# Mutating a minibinder against a nucleotidyltransferase family protein

The target is a nucleotidyltransferase family protein from an Acidobacteriota bacterium.

Target sequence: MIYGDVFERLEAEGVRYVAVGGVAVVLHGHERHVNDLDIVVDPAPAEARRAQAALMSLGFVPTLPLPLEMLTVLTMLDGAGRTVDVFARYHVPFGELWSASERVRAGEGLVRVCSIEHLIRVKRLVTRPDDPKDIEALLAIERARASNKAREADEAGGAKF

Starting binder: NVREKIIEIIKEFLDDFYEKAEEYHGLDEEEREESGEEYLEKFDLEGLLEELLEEVEEDEDLDEEEKEEMKEEVIELVEQLEPHMMKNFEKAV

Modelled complex:
Amino acid sequence: MIYGDVFERLEAEGVRYVAVGGVAVVLHGHERHVNDLDIVVDPAPAEARRAQAALMSLGFVPTLPLPLEMLTVLTMLDGAGRTVDVFARYHVPFGELWSASERVRAGEGLVRVCSIEHLIRVKRLVTRPDDPKDIEALLAIERARASNKAREADEAGGAKF
Amino acid sequence: NVREKIIEIIKEFLDDFYEKAEEYHGLDEEEREESGEEYLEKFDLEGLLEELLEEVEEDEDLDEEEKEEMKEEVIELVEQLEPHMMKNFEKAV
């Protein structure tokens, strides 16, 4: 399921977020079905509240009436069958996750996506049904990107060896 | 006020849970003496509910109608904590 309106709203509100989990794998180029959107946000209380408020403005309702800054994760539902899991505490600290994150084209907008390195690190910590195939796909994508960069450097005259 | 007291009590409960869940997940499968579901049953949600309802009942600023409304909110909140704790437990690793 595409979460284009969610990304657009988070970008428009200036919410610092990083897409993780299955949607992040799809955004890197591995086609598969995903149901939920997983995002990690800045855990600072004001930033966590801004993230939660942005989602509420789209009709997502928190499943627990507590502020996100008290929680590790808050599940939000929009009544149309969409689910967003918002993490204030995650396996990779937000600052590290953010610094390594990538901007990826999704339709007409850009989405901030967890790096392949961090995605693989987290998936190796958790054994879920899709994780082995996701890891294989992510590694293949990374190898293809490295090969393309090497070829482009040679064509531009950057390779001296 | 009582709402702030309720939130503080819940925060202490959840912080204890988060710390212990992280500890549980740090164990190898062979070191774990119980399933994740059995582990979660150790957290006394019924006791938490009783404590929170007592805080509402003992409050001096709320009238009886306000107390009944807040007790209903507390009951619903505690009922929602279990699925939250399960989600955290599943995704904490």

Every structure and outcome here comes from computational prediction rather than measurement.

## Variant 1

Problem: The binder's last residue, Val93, packs against target Leu125 and Val126, and its backbone hydrogen-bonds to target His91. How would you describe the impact of p.Val93Gln on binding?

Solution: Negligible, the prediction suggests, so the starting design stays. Glutamine only grazes target His91 and Val126, while binder Lys91 gains a possibly compensating salt bridge to target Asp36.

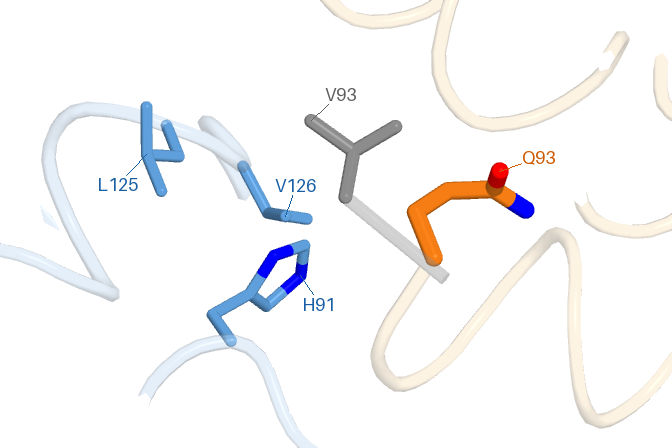
The p.Val93Gln site, with the old side chain gray, the new one orange, and target His91, Leu125 and Val126 blue. The close-ups each come from a single predicted structure, whose polar contacts are dashed; the description keeps to bonds found in a majority of the models.

## Variant 2

Problem: Binder Tyr18, in helix 1, rests on target Leu71 and Thr72; binder Gln80, in helix 4, brushes target Thr63 and Leu64. Does p.Tyr18Val/p.Gln80Met help or hurt?

Solution: It is predicted to hurt, and both mutations are dropped. Methionine reaches target Pro65, but valine keeps only Thr72. Losing the aromatic ring may be the cost, though the pair does not isolate it.

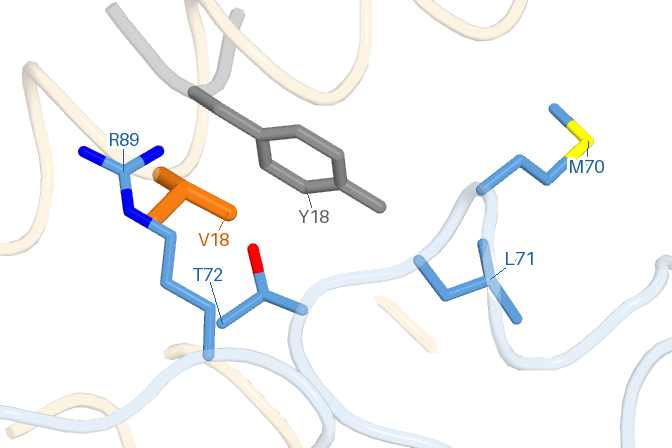
The p.Tyr18Val site beside target Met70, Leu71, Thr72 and Arg89.

## Variant 3

Problem: Binder Gln80 lies at the edge of target Thr63 and Leu64. Is p.Gln80Glu an upgrade?

Solution: No, a large predicted downgrade, and it is discarded. The binder can no longer be placed reliably, so contacts offer no explanation. A negative charge may be poorly tolerated beside this largely nonpolar target loop.

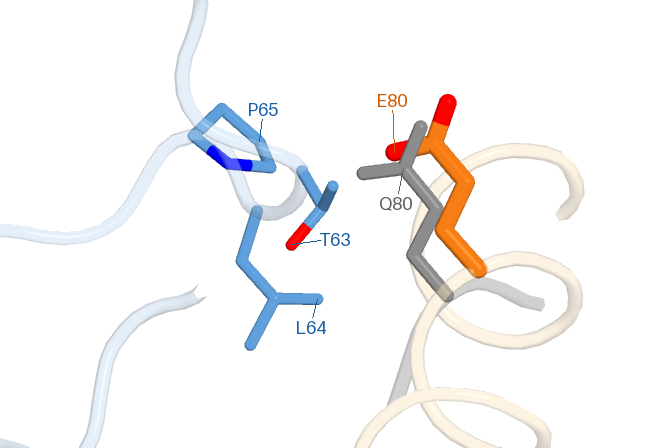
The p.Gln80Glu site with target Thr63, Leu64 and Pro65.

## Variant 4

Problem: Ala92, in the binder's tail, hydrogen-bonds through its backbone to target His91. What impact does p.Ala92Lys have on binding?

Solution: Little is predicted, so alanine stays. Lysine keeps that bond, adds one to the backbone of target Leu125 and leans on Val126. Binder Lys87 loses its packing against target Asp85, perhaps offsetting these gains.

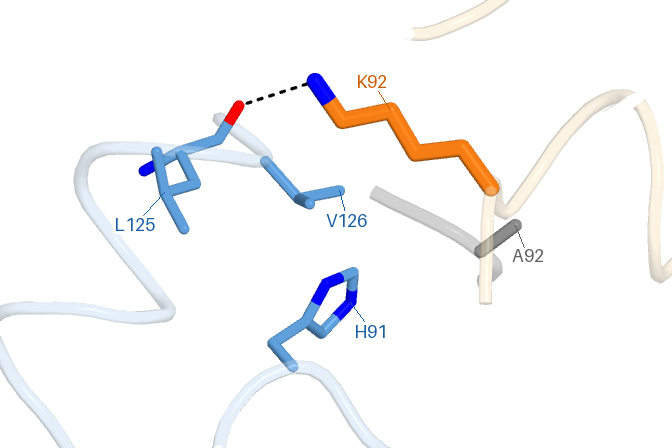
The p.Ala92Lys site near target His91, Leu125 and Val126.

## Variant 5

Problem: Binder Tyr18 lies across target Leu71 and Thr72. Does p.Tyr18Gly help or hurt?

Solution: It hurts badly in the prediction, and tyrosine stays. No dependable arrangement of the complex emerges. Glycine removes the whole side chain and tends to destabilize helices, and either effect could contribute.

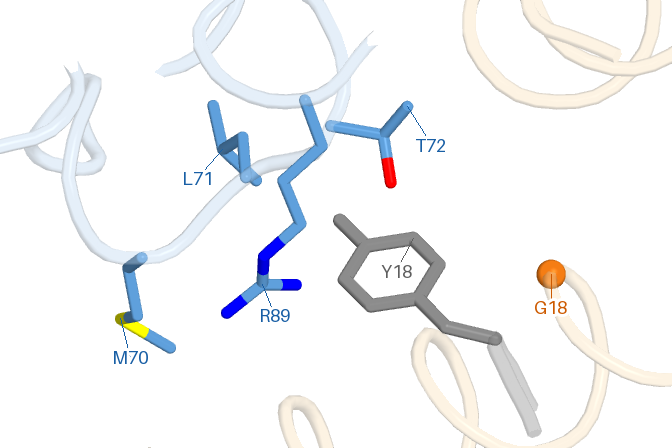
The p.Tyr18Gly site facing target Met70, Leu71, Thr72 and Arg89.

## Variant 6

Problem: Binder Lys87, in helix 4, packs against target Asp85 and forms a salt bridge with it. Is p.Lys87Arg an upgrade?

Solution: No, more of a predicted sidegrade, and it is not kept. Arginine retains both contacts, and it and binder Lys91 each gain a salt bridge to target Asp36. Extra ion pairs may barely repay the cost of shedding water.

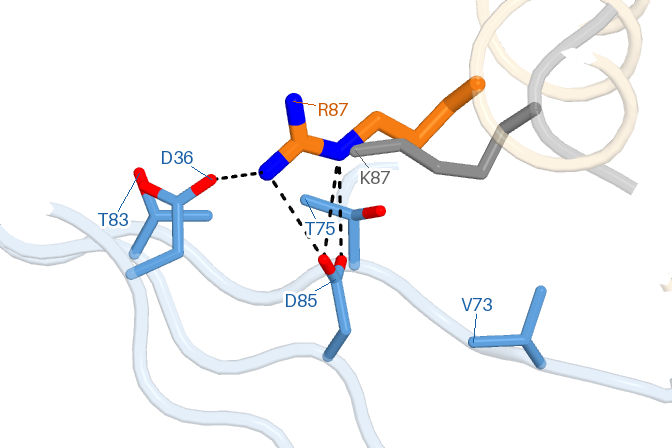
The p.Lys87Arg site with target Asp36, Thr75 and Asp85.

## Variant 7

Problem: Binder Asn88, in helix 4, hydrogen-bonds to target Thr72. How would you describe the impact of p.Asn88Val on binding?

Solution: Positive, by prediction, making this the best design so far. Valine packs against the same threonine, which has a methyl group as well as a hydroxyl. Nonpolar contact may suit this spot better than a hydrogen bond that competes with water.

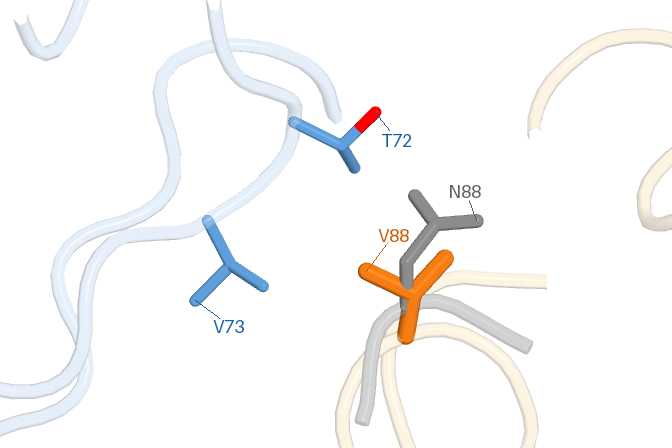
The p.Asn88Val site beside target Thr72 and Val73.

## Variant 8

Problem: Binder Lys87 still pairs with target Asp85. Does p.Lys87Asn help or hurt?

Solution: Neither, as modelled, so lysine remains. Asparagine trades the salt bridge for a hydrogen bond to target Thr75. Lysine, arginine and asparagine fare alike, suggesting that positive charge is optional here.

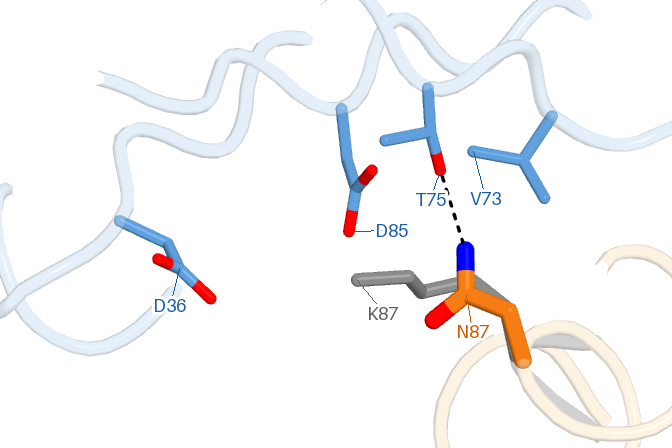
The p.Lys87Asn site among target Asp36, Val73, Thr75 and Asp85.

## Variant 9

Problem: In binder helix 1, Ile10 skims target Leu66 and Met70, while Tyr18 covers target Leu71 and Thr72. Is p.Ile10Ser/p.Tyr18Leu an upgrade?

Solution: No, a predicted downgrade, and neither mutation is kept. Serine makes no lasting contact and leucine only grazes target Thr72 and Arg89, although binder Leu77 gains target Leu66. This fits a need for the tyrosine ring, but serine may share the blame.

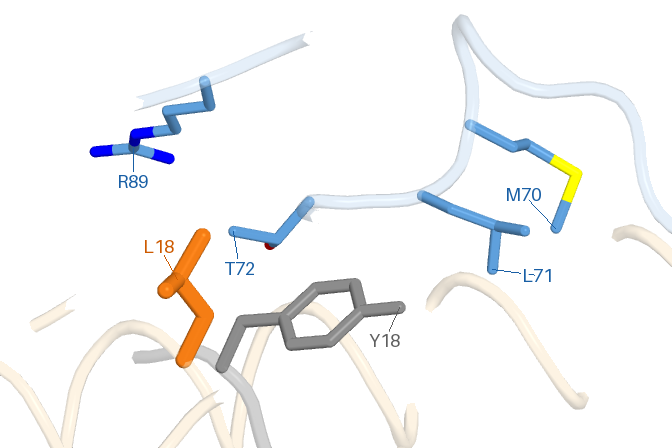
The p.Tyr18Leu site with target Met70, Leu71, Thr72 and Arg89.

## Variant 10

Problem: Binder His25, in helix 1, has no consistent contact with the target. What impact does p.His25Val have on binding?

Solution: A positive one is predicted, and it joins p.Asn88Val in the best design so far. Valine meets target Leu125, and binder Tyr18 now also lies against target Arg89. A new hydrophobic contact plausibly extends the interface.

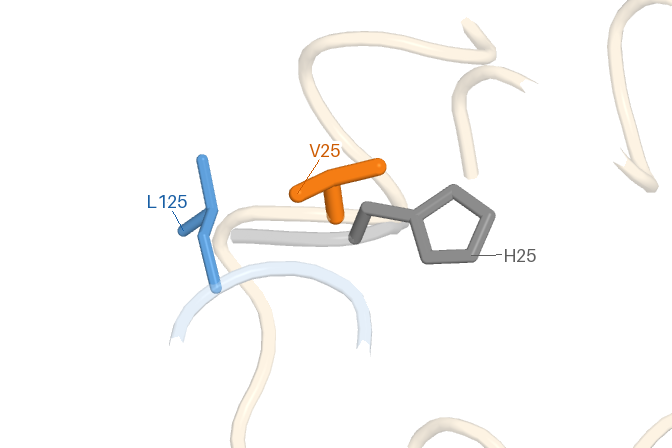
The p.His25Val site next to target Leu125.

## Variant 11

Problem: In binder helix 4, Leu77 sits against target Pro65, and Val88 now lightly touches target Thr72 and Val73. Does p.Leu77Val/p.Val88Ala help or hurt?

Solution: It is expected to hurt and is set aside. Both smaller residues keep their partners, but contacts shift elsewhere. Despite gains by binder Lys87 and the tail, binder Asp15 and Tyr18 lose target Arg89, and binder Val25 loses target Leu125. Reduced bulk may reseat the binder at helix 1's expense.

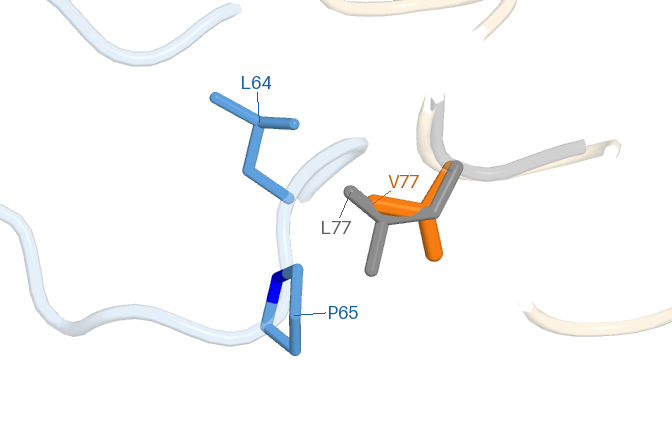
The p.Leu77Val site near target Leu64 and Pro65, with the old binder overlaid on the new pose.

## Variant 12

Problem: Binder His84, in helix 4, nestles among target Leu64, Leu71 and Val73 and hydrogen-bonds to that valine's backbone. Is p.His84Met an upgrade?

Solution: No, a steep predicted downgrade, so histidine stays. Methionine keeps the packing but cannot supply the hydrogen bond, probably leaving a sheltered backbone group unpartnered. The links from binder Asp15 to target Arg89 and binder Ala92 to target His91 also disappear.

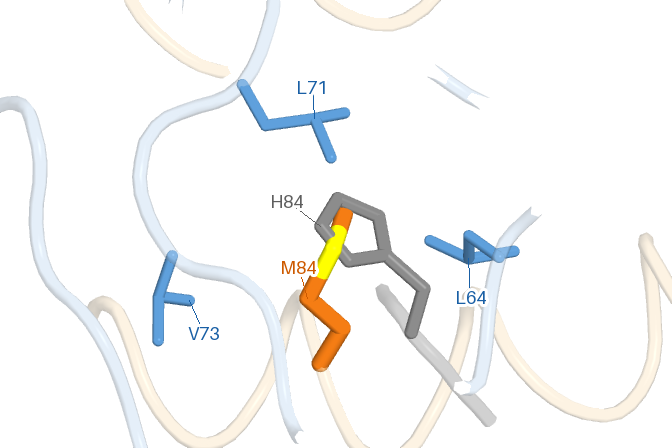
The p.His84Met site among target Leu64, Leu71 and Val73.

## Variant 13

Problem: In binder helix 4, Gln80 brushes target Thr63 and Leu64, while Lys91 forms salt bridges with target Asp38 and Asp85 and rests on Phe87. How would you describe the impact of p.Gln80Leu/p.Lys91Arg on binding?

Solution: Positive, as computed, and both carry forward. Leucine packs against target Pro65, and arginine keeps both salt bridges. Among other shifts, binder Gly26 gains a backbone hydrogen bond to target Leu125, while binder His84 loses its bond to target Val73, so that bond alone may not explain histidine's value. Better nonpolar coverage could account for the gain, but neither mutation is tested alone.

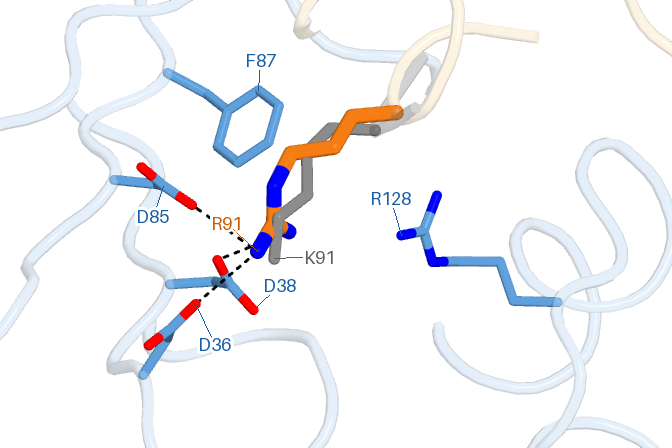
The p.Lys91Arg site with target Asp38, Asp85, Phe87 and Arg128.

## Variant 14

Problem: Binder Ala92 still bonds through its backbone to target His91. Does p.Ala92Gly help or hurt?

Solution: It helps in the prediction and is kept. Glycine only skims target His91 and Val126, but binder Arg91 now bonds through its backbone to target His91 and lies against Arg128. Target Arg89 trades binder Asp15 for the backbone of binder Tyr18, and binder Gly26 loses its bond. A more flexible tail may let its neighbors settle better.

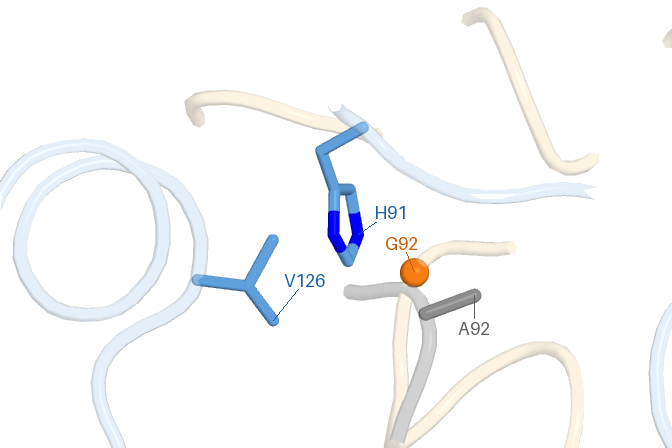
The p.Ala92Gly site beside target His91 and Val126.

## Variant 15

Problem: Binder Gly26, in helix 1, grazes target Leu125; binder Leu81, in helix 4, presses on target Leu64. Is p.Gly26Ser/p.Leu81Met an upgrade?

Solution: Yes, a predicted upgrade, and both are kept. Serine has no stable target contact, and methionine scarcely reaches target Leu64. However, binder Arg32 hydrogen-bonds to the backbone of target Leu125, and binder His84 regains its bond to target Val73. The benefit seems indirect and cannot be assigned to either mutation.

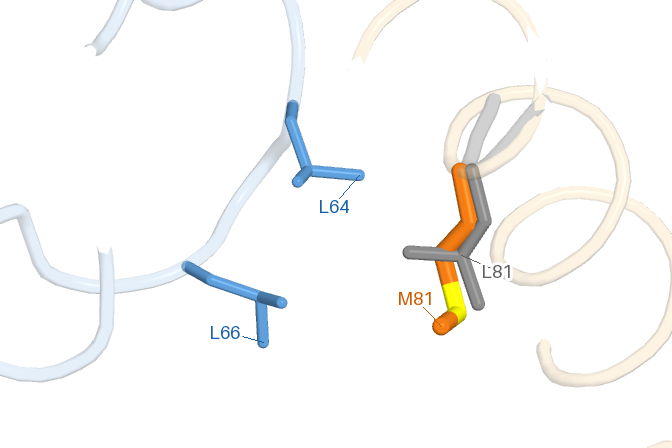
The p.Leu81Met site near target Leu64 and Leu66.

## What this target wants from a binder

The best design overall carries p.His25Val/p.Gly26Ser/p.Gln80Leu/p.Leu81Met/p.Asn88Val/p.Lys91Arg/p.Ala92Gly. It is predicted to be far better than the start, with a confidently modelled interface.

Final binder: NVREKIIEIIKEFLDDFYEKAEEYVSLDEEEREESGEEYLEKFDLEGLLEELLEEVEEDEDLDEEEKEEMKEEVIELVELMEPHMMKVFERGV

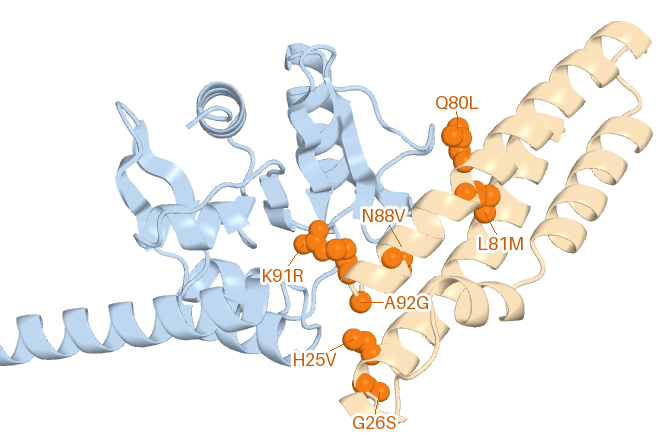
The final complex, with the target pale blue, the binder pale orange, and side chains that differ from the start as orange spheres.

The predictions favor keeping binder Tyr18 against target Leu71 and Thr72, and binder His84 where it can both pack and hydrogen-bond at target Val73. Around these, they favor nonpolar cover: binder Ile7 on target Met70, and binder Leu77 and Leu80 on target Pro65. A positive side chain at binder position 91 pairs with target Asp38 and Asp85, whereas binder position 87 accepts several polar residues.

They also favor glycine at binder position 92 and valines at 25 and 88, although neither valine is a main contact in the final complex. They disfavor shrinking binder Tyr18, putting methionine at 84 or glutamate at 80, and trimming 77 and 88 together.